User: The target is a bacterial DUF559 domain-containing protein.

Target sequence: MVSAEIILWSRLKNKQLKGLKFRRQYSIGNFVVDFYCPEFKLVIELDGMTHDNSENKDIKRQEFIESFGIKCLRFTNNNIYKELDKVLEFILNTLPPRPSATPPCKGGDK

Starting nanobody, numbered sequentially along its chain: DVQLVESGGGLVQPGGSLRLSCAASESIARYDYMAWYRQGPGEQRELVAVINSNGIKFYADSVKGRFTISRDNAKNMVYLLMSNLRPEDTAVYYCNRQGRRPWGQGTQVTVSS

Predicted complex (target, then binder):
């Protein structure tokens, strides 16, 4: 069976979702998140990605990620297997505000 | 850390209605996503409904058209209005910030004739 992570990535990669750039398995400090959209500081995670049973570790991880102004959405695997189009629609319709003030670009990034 | 306390569950016949409530210990206005989850006997916890700070809502297909999520930021409350209940809706229902631990105790909903 194809994992929910692979299924969701197949719809996010290559800017397929309305031009949004997502990165897979992205590092924020010492933690790896399933998907990250830098433009909106949006993390998307799938329930069950880890068997870490320590609530304290999960609380600290979440607090660390949120301290950067990052917003998190978490879906279940069933949401991906059974309702993928609705998950994608929800992501698009509920994007957080762009992070404050993108500095004027100096150096000509592409 | 916000504490979320679920209430309003109970025993109801098929076709019945219940309104679940979620009381937060602090303001929820700053949280972009509030959600209801449920876990049936021997099942994995599943997302039921989400509401963002602008009132945009998402529903699992299994409950769409029957359940309504809402939030009242002034009262620090999140609600789940459940109608036309079915036996398969039997579960412990949890209010949460989009899957963030820790989970509350939940409120039991039992749909049985």
């Amino acid at each position: 069976m194809v994992s929910a992570e692979i299924i969701l990535w197949s719809r996010l990669k290559n800017k397929q979702l309305k031009g949004l750039k997502f990165r897979r398995q992205y590092s924020i400090g010492n933690f790896v998140v399933d998907f990250y959209c830098p433009e909106f500081k949006l993390v998307i995670e799938l329930d069950g990605m880890t068997h870490d049973n320590s609530e304290n570790k999960d609380i600290k991880r979440q607090e660390f990620i949120e301290s950067f102004g990052i917003k998190c959405l978490r879906f279940t695997n069933n949401n991906i297997y059974k309702e993928l189009d609705k998950v994608l629609e929800f992501i698009l319709n509920t994007l957080p505000p762009r992070p404050s003030a993108t500095p004027p670009c100096k150096g000509g990034d592409k | 850390d916000v504490q979320l306390v679920e209430s309003g569950g109970g025993l109801v016949q098929p076709g019945g209605s219940l309104r679940l409530s979620c009381a937060a210990s602090e303001s929820i206005a700053r949280y972009d996503y509030m959600a209801w989850y449920r876990q049936g006997p021997g099942e994995q916890r599943e997302l039921v409904a989400v509401i963002n700070s602008n009132g945009i809502k998402f529903y699992a297909d299994s409950v769409k058209g029957r359940f309504t999520i809402s939030r009242d930021n002034a009262k620090n409350m999140v609600y789940l209005l459940m109608s036309n209940l079915r036996p398969e809706d039997t579960a412990v229902y949890y209010c949460n910030r989009q899957g963030r631990r820790p989970w509350g105790q939940g409120t039991q909903v039992t749909v049985s004739s």

All structures and outcomes here are computed predictions, untested by experiment.

The first candidate is Y33W+Y59W. The binder's Y33, in CDR1, rests against target L73, F90 and T94 and hydrogen-bonds to the T94 backbone. Its Y59, in CDR2, only grazes target E83. What happens?

Model: The pair is a predicted loss, and the model cannot place this binder reliably. Two bulky tryptophans may be hard to fit, but neither can be blamed alone. The starting nanobody remains the working design.

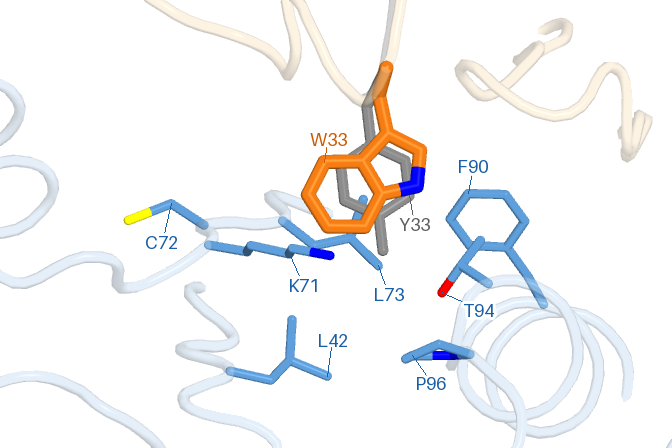
Y33W beside target L73, F90 and T94, with the old side chain gray, the new one orange and target residues blue. In every panel, a dashed line is a polar contact in that particular model; the text counts only contacts that most of the models share.

User: What about F58Y? The binder's F58, in CDR2, lies against K86, V87 and F90 on a target helix.

Model: By the model, it is less likely to bind. No dependable pose emerges. Tyrosine adds only a hydroxyl, so this spot may be unwelcoming to a polar tip on the ring.

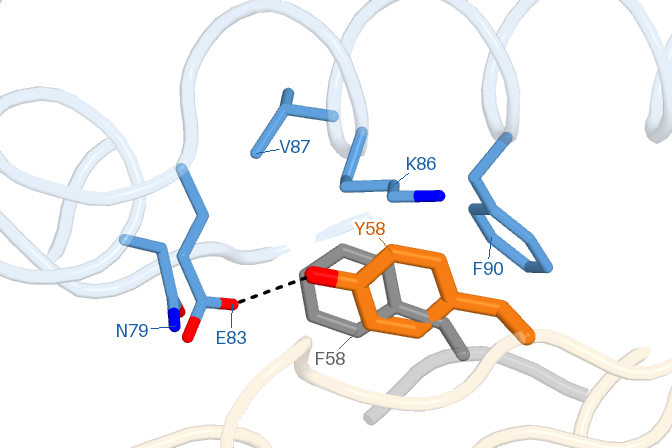
F58Y with target K86, V87 and F90.

User: Next is D32E+Y33F, both in CDR1. The binder's D32 forms a salt bridge with target K71, and Y33 has its contacts with target L73, F90 and T94.

Model: This is a large predicted gain, and it becomes the working design. E32 still touches target K71, without the salt bridge. F33 gives up the hydrogen bond but adds target L42 and C72 to its neighbors. Elsewhere, the binder's N52 and I56 ease away from target T94, and R100 loses its salt bridge with target E63. A ring without a hydroxyl may settle better into this largely nonpolar patch, though the two swaps' effects cannot be separated.

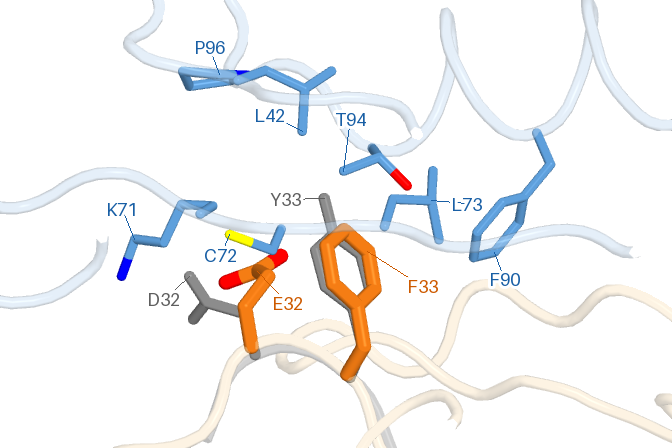
D32E+Y33F with target L42, K71, C72, L73, F90 and T94.

User: The binder's F58 now touches target F75, N79, E83, K86, V87 and F90. How does F58V fare?

Model: Binding becomes much less likely, by the model, which finds no convincing arrangement. Valine is hydrophobic too, but probably too short to span the surface the ring covers.

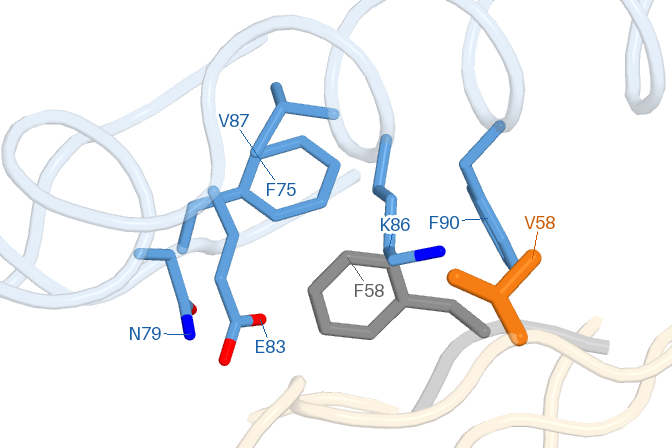
F58V with target F75, V87 and F90.

User: And N52H? The binder's N52, in CDR2, only brushes target F90, N93 and T94.

Model: The model predicts a loss. H52 leans on target T94, and the binder's N54 gains a hydrogen bond to the backbone of target N93, but F33 loses touch with target L42. The larger side chain may nudge F33 out of its best position.

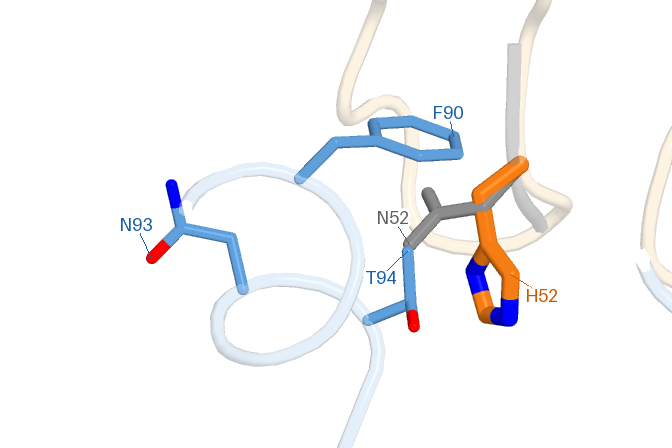
N52H with target F90, N93 and T94.

User: In CDR3, the binder's Q98 contacts target L73 and hydrogen-bonds to the backbone of target R74. What does Q98S do?

Model: It makes binding less likely, by the model. S98 only skims target Q62 and R74, while the binder's Y37 picks up a hydrogen bond to the R74 backbone. Serine seems too short to replace glutamine's hold on this strand.

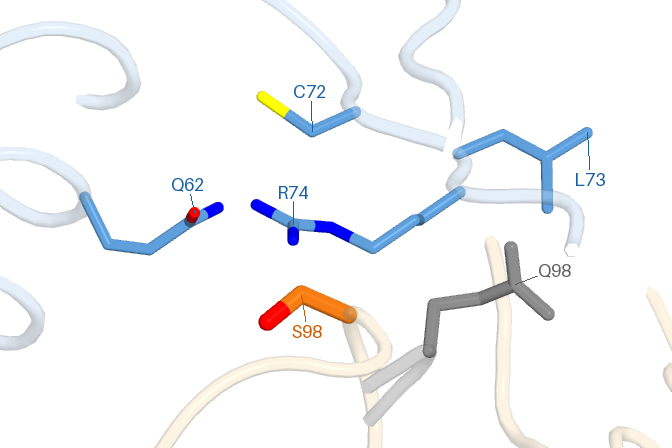
Q98S with target Q62, L73 and R74.

User: How about F58I, replacing the binder's ring that sits among target F75, V87, F90 and their neighbors?

Model: A large predicted loss follows, with no trustworthy pose. Isoleucine is bigger than valine, but its branched shape is probably still a poor substitute for a flat ring.

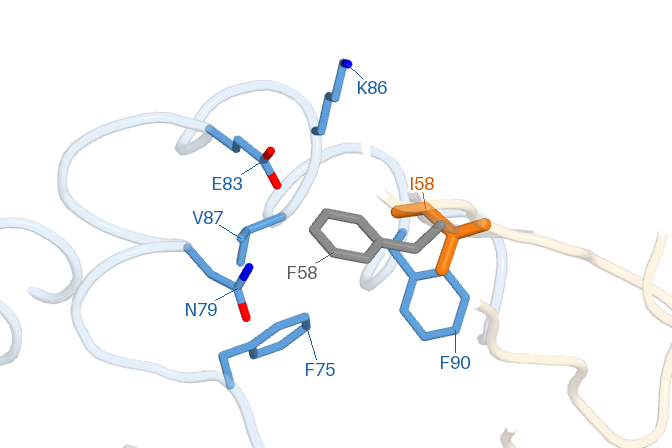
F58I with target F75, V87 and F90.

User: The binder's V50, in CDR2, touches target F90. What comes of V50W?

Model: This candidate is far less likely to bind, by the model, and its placement is uncertain. The binder's F33 and F58 also meet target F90, so there may be no room for tryptophan among them.

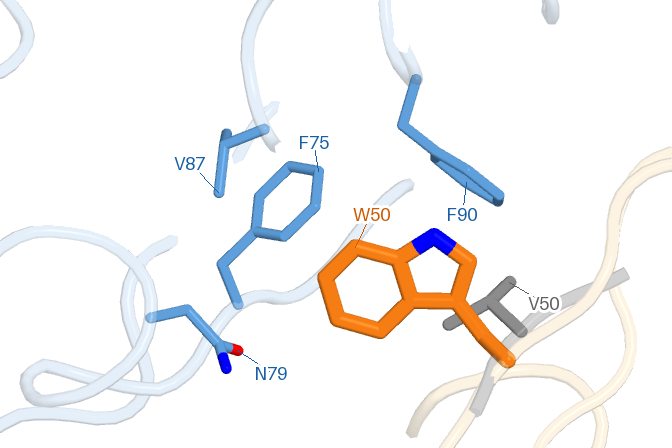
V50W with target F75, N79, V87 and F90.

User: What if the swap is F58L? The binder's phenylalanine there reaches target F75, N79, E83, K86, V87 and F90.

Model: The predicted loss is large. L58 keeps target F75, K86 and F90 but no longer reaches N79, E83 or V87. Together with valine and isoleucine, this suggests that hydrophobic character is insufficient without the ring's breadth.

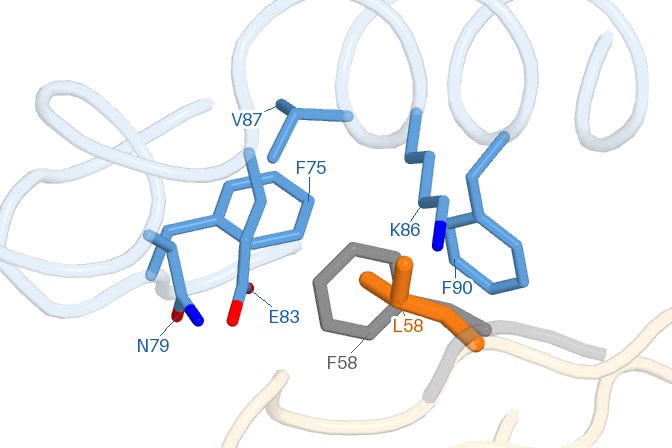
F58L with target F75, K86, V87 and F90.

User: The binder's F33 nestles among target L42, C72, L73, F90 and T94. How does F33W compare?

Model: It comes out as a large predicted loss. W33 retains all those neighbors and adds target K71, so the contacts alone do not explain it. The larger ring may fit only with strain.

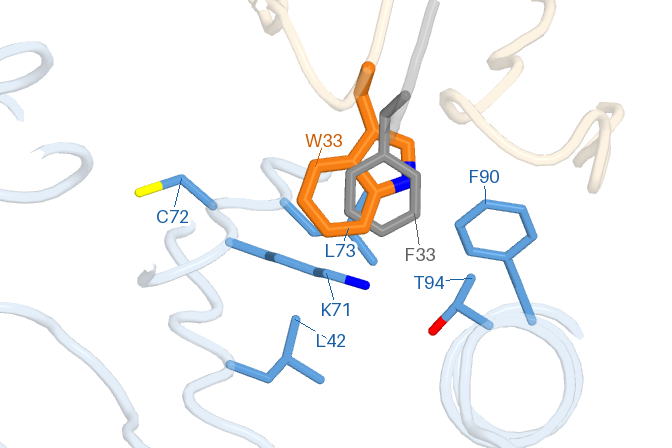
F33W with target L42, K71, L73 and F90.

User: Now take F33E+I56V. The binder's F33 occupies that same patch, and its I56, in CDR2, touches target F90 and N93.

Model: The model rates binding as much less likely and settles on no reliable pose. Burying a carboxylate among nonpolar side chains is a plausible cause, but shortening I56 could also contribute.

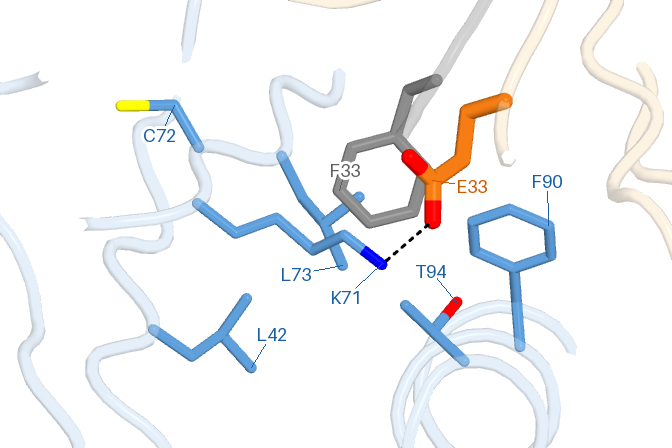
F33E with target L42, L73 and F90.

User: The binder's R101, in CDR3, lies along target E55 and D58. What is the outcome of R101Y?

Model: It brings a predicted gain and is carried into the working design. Y101 keeps both neighbors and also reaches target I59, while the binder's D61 shifts its packing from target E83 to K86. Arginine looks a natural partner for acidic residues, but it has no salt bridge in the preceding design, and a ring may cover this helix better.

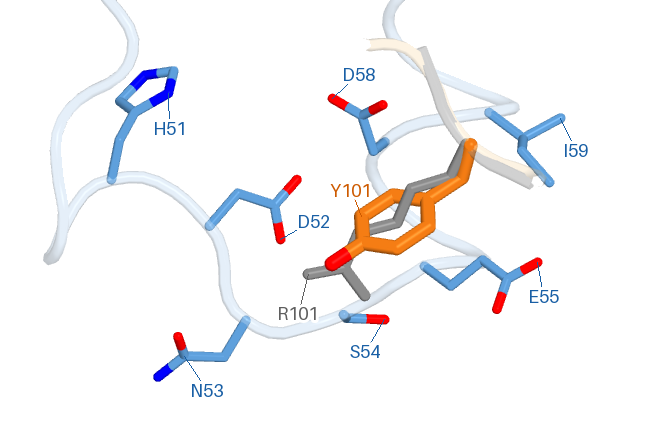
R101Y with target E55, D58 and I59.

User: With Y101 in place, what does F58Y do? The binder's F58 still contacts target F75, N79, E83, K86, V87 and F90.

Model: Here it is a large predicted loss. Y58 keeps most of those contacts and hydrogen-bonds to target N79 and E83. The binder's D61 regains packing against E83, but its framework L47 loses target N79. The new bonds may not repay the cost of stripping water from the hydroxyl and shifting its neighbors.

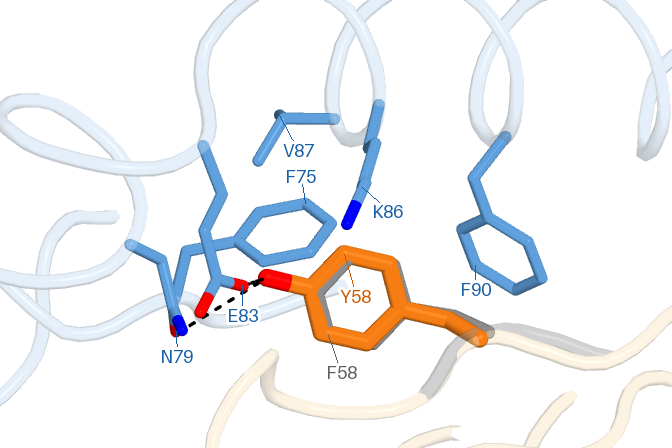
F58Y with target F75, N79, E83 and F90.

User: And Y101S, given that the binder's Y101 covers target E55, D58 and I59?

Model: That candidate is less likely to bind, by the model. S101 reaches only target E55. The binder's D1 moves away from the like-charged target E63, but any relief is apparently outweighed by the lost coverage.

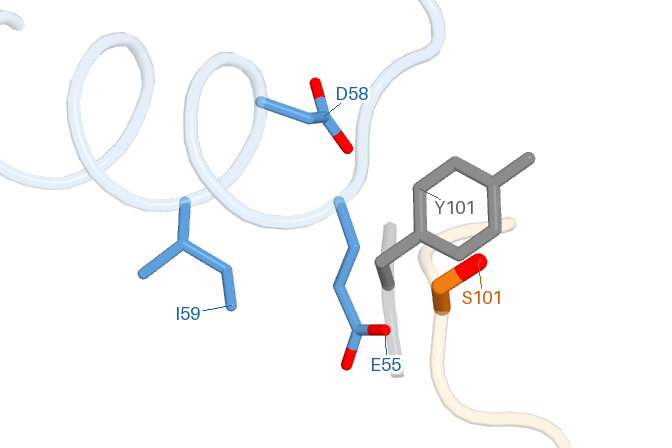
Y101S with target E55, D58 and I59.

User: The binder's G99, in CDR3, makes a backbone hydrogen bond to target R74. What about G99R?

Model: The result is a predicted gain, so R99 joins the working design. That hydrogen bond disappears, and R99 takes over the contact with target Q62 from the binder's R100, which moves onto target D58. The binder's Q98 now rests on target R74, its D61 shifts from target K86 to E83, and its D1 sits clear of target E63. Positive charge probably suits this acidic helix, although R99 shows no salt bridge.

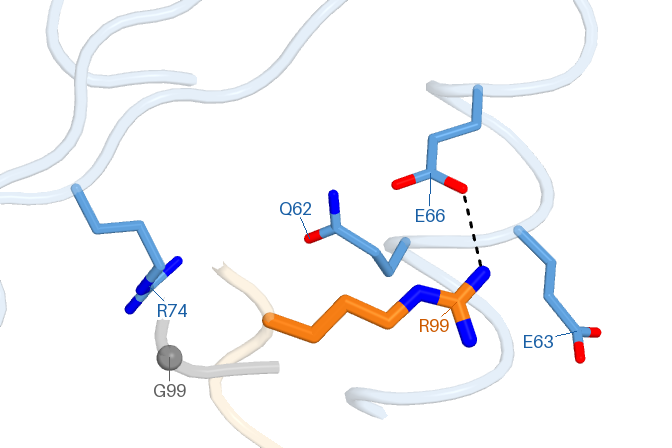
G99R with target Q62, E63, E66 and R74, the old binder overlaid on the new pose.

User: What happens with R99E, where the binder's arginine lies against target Q62?

Model: Predicted binding suffers a large loss. E99 still touches target Q62 but sits near the like-charged E66. The binder's D1 again approaches target E63, and R100 leaves target D58, though P102 gains target I59. With arginine ahead of glycine and glutamate far behind arginine, charge is the likely explanation.

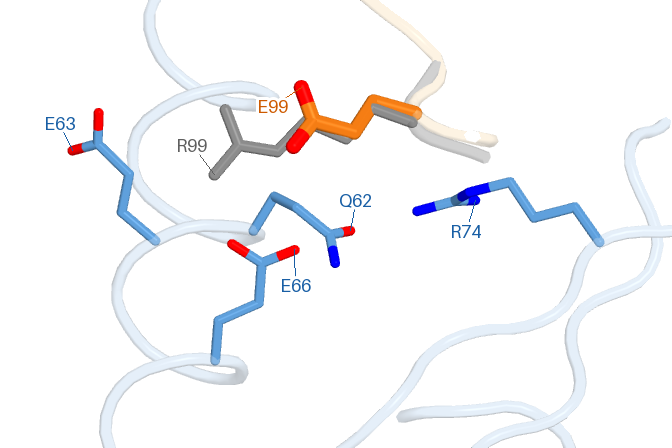
R99E with target Q62, E63 and E66.

User: Consider K57R+F58H in CDR2. The binder's K57 just grazes target F90, while F58 has its broad contact from target F75 to F90.

Model: By the model, this pair is far less likely to bind. Neither new residue holds a consistent contact with the target, and the binder's R100 loses target D58. A smaller, more polar ring at 58 is the likelier culprit given the other swaps there, but K57R is not tested alone.

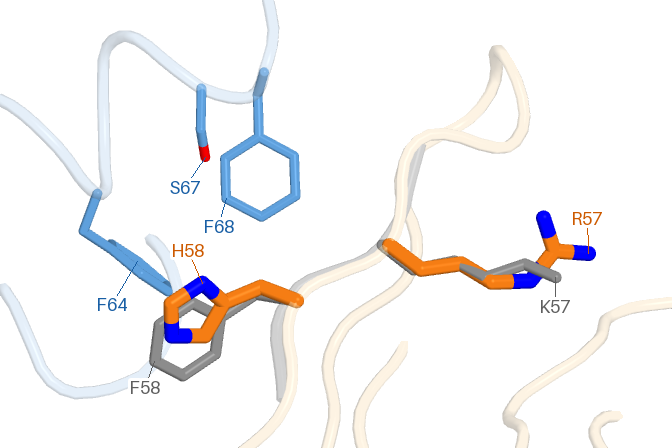
K57R+F58H with target F64, S67 and F68, the old binder overlaid on the new pose.

User: How does F33K fare, replacing the binder's ring among target L42, C72, L73, F90 and T94?

Model: It gives a large predicted loss, and no credible pose is found. Lysine probably brings charge into a patch that prefers a compact, nonpolar ring.

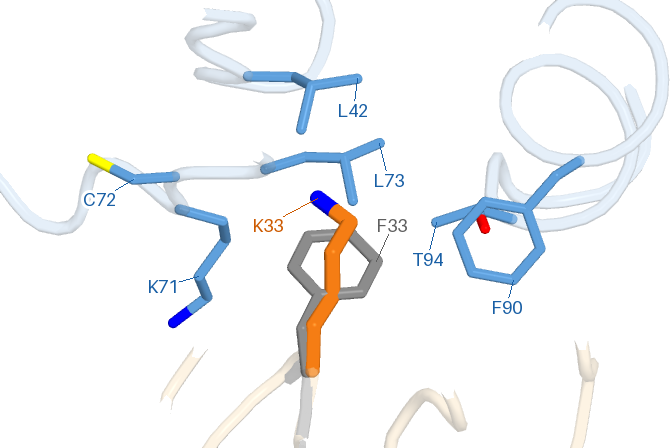
F33K with target L42, L73 and F90, the variant overlaid on the earlier design's pose.

User: Which design comes out best overall?

Model: The one carrying D32E+Y33F+G99R+R101Y. By the model, it is far more likely to bind than the starting nanobody, and its interface is predicted with confidence.

Final sequence: DVQLVESGGGLVQPGGSLRLSCAASESIARYEFMAWYRQGPGEQRELVAVINSNGIKFYADSVKGRFTISRDNAKNMVYLLMSNLRPEDTAVYYCNRQRRYPWGQGTQVTVSS

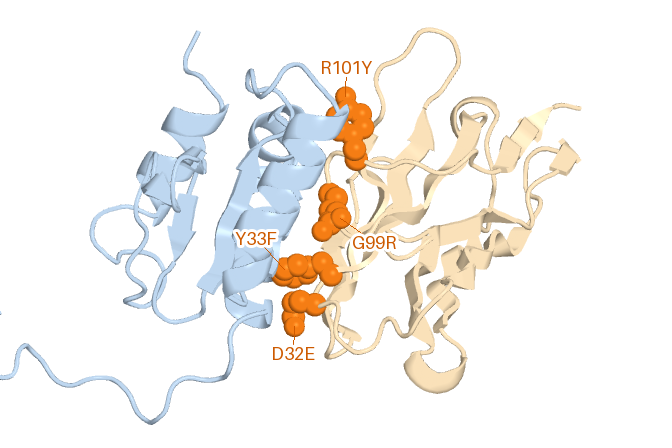
The final complex, with the target pale blue, the binder pale orange and side chains that differ from the start as orange spheres.

User: What does this target want from a binder?

Model: The predictions favor phenylalanine at binder positions 33 and 58, both meeting target F90. F33 extends toward target L42 and L73, and F58 toward target F75 and V87. At 33, tryptophan and charged residues fare poorly. At 58, so do aliphatic side chains and even tyrosine, despite its extra hydrogen bonds. Nearby, the binder's compact V50 and N52 do better than the larger rings tried.

In CDR3, the predictions favor a glutamine at 98 that reaches the backbone of target R74, arginine at 99 beside target Q62, and tyrosine at 101 across target E55, D58 and I59. Salt bridges from binder R97 to target E66 and binder D61 to target K86 persist, though their value is untested. The model's preferences argue against trimming binder positions 98 or 101 to serine, placing negative charge at 99, or adding bulk or polarity around target F90.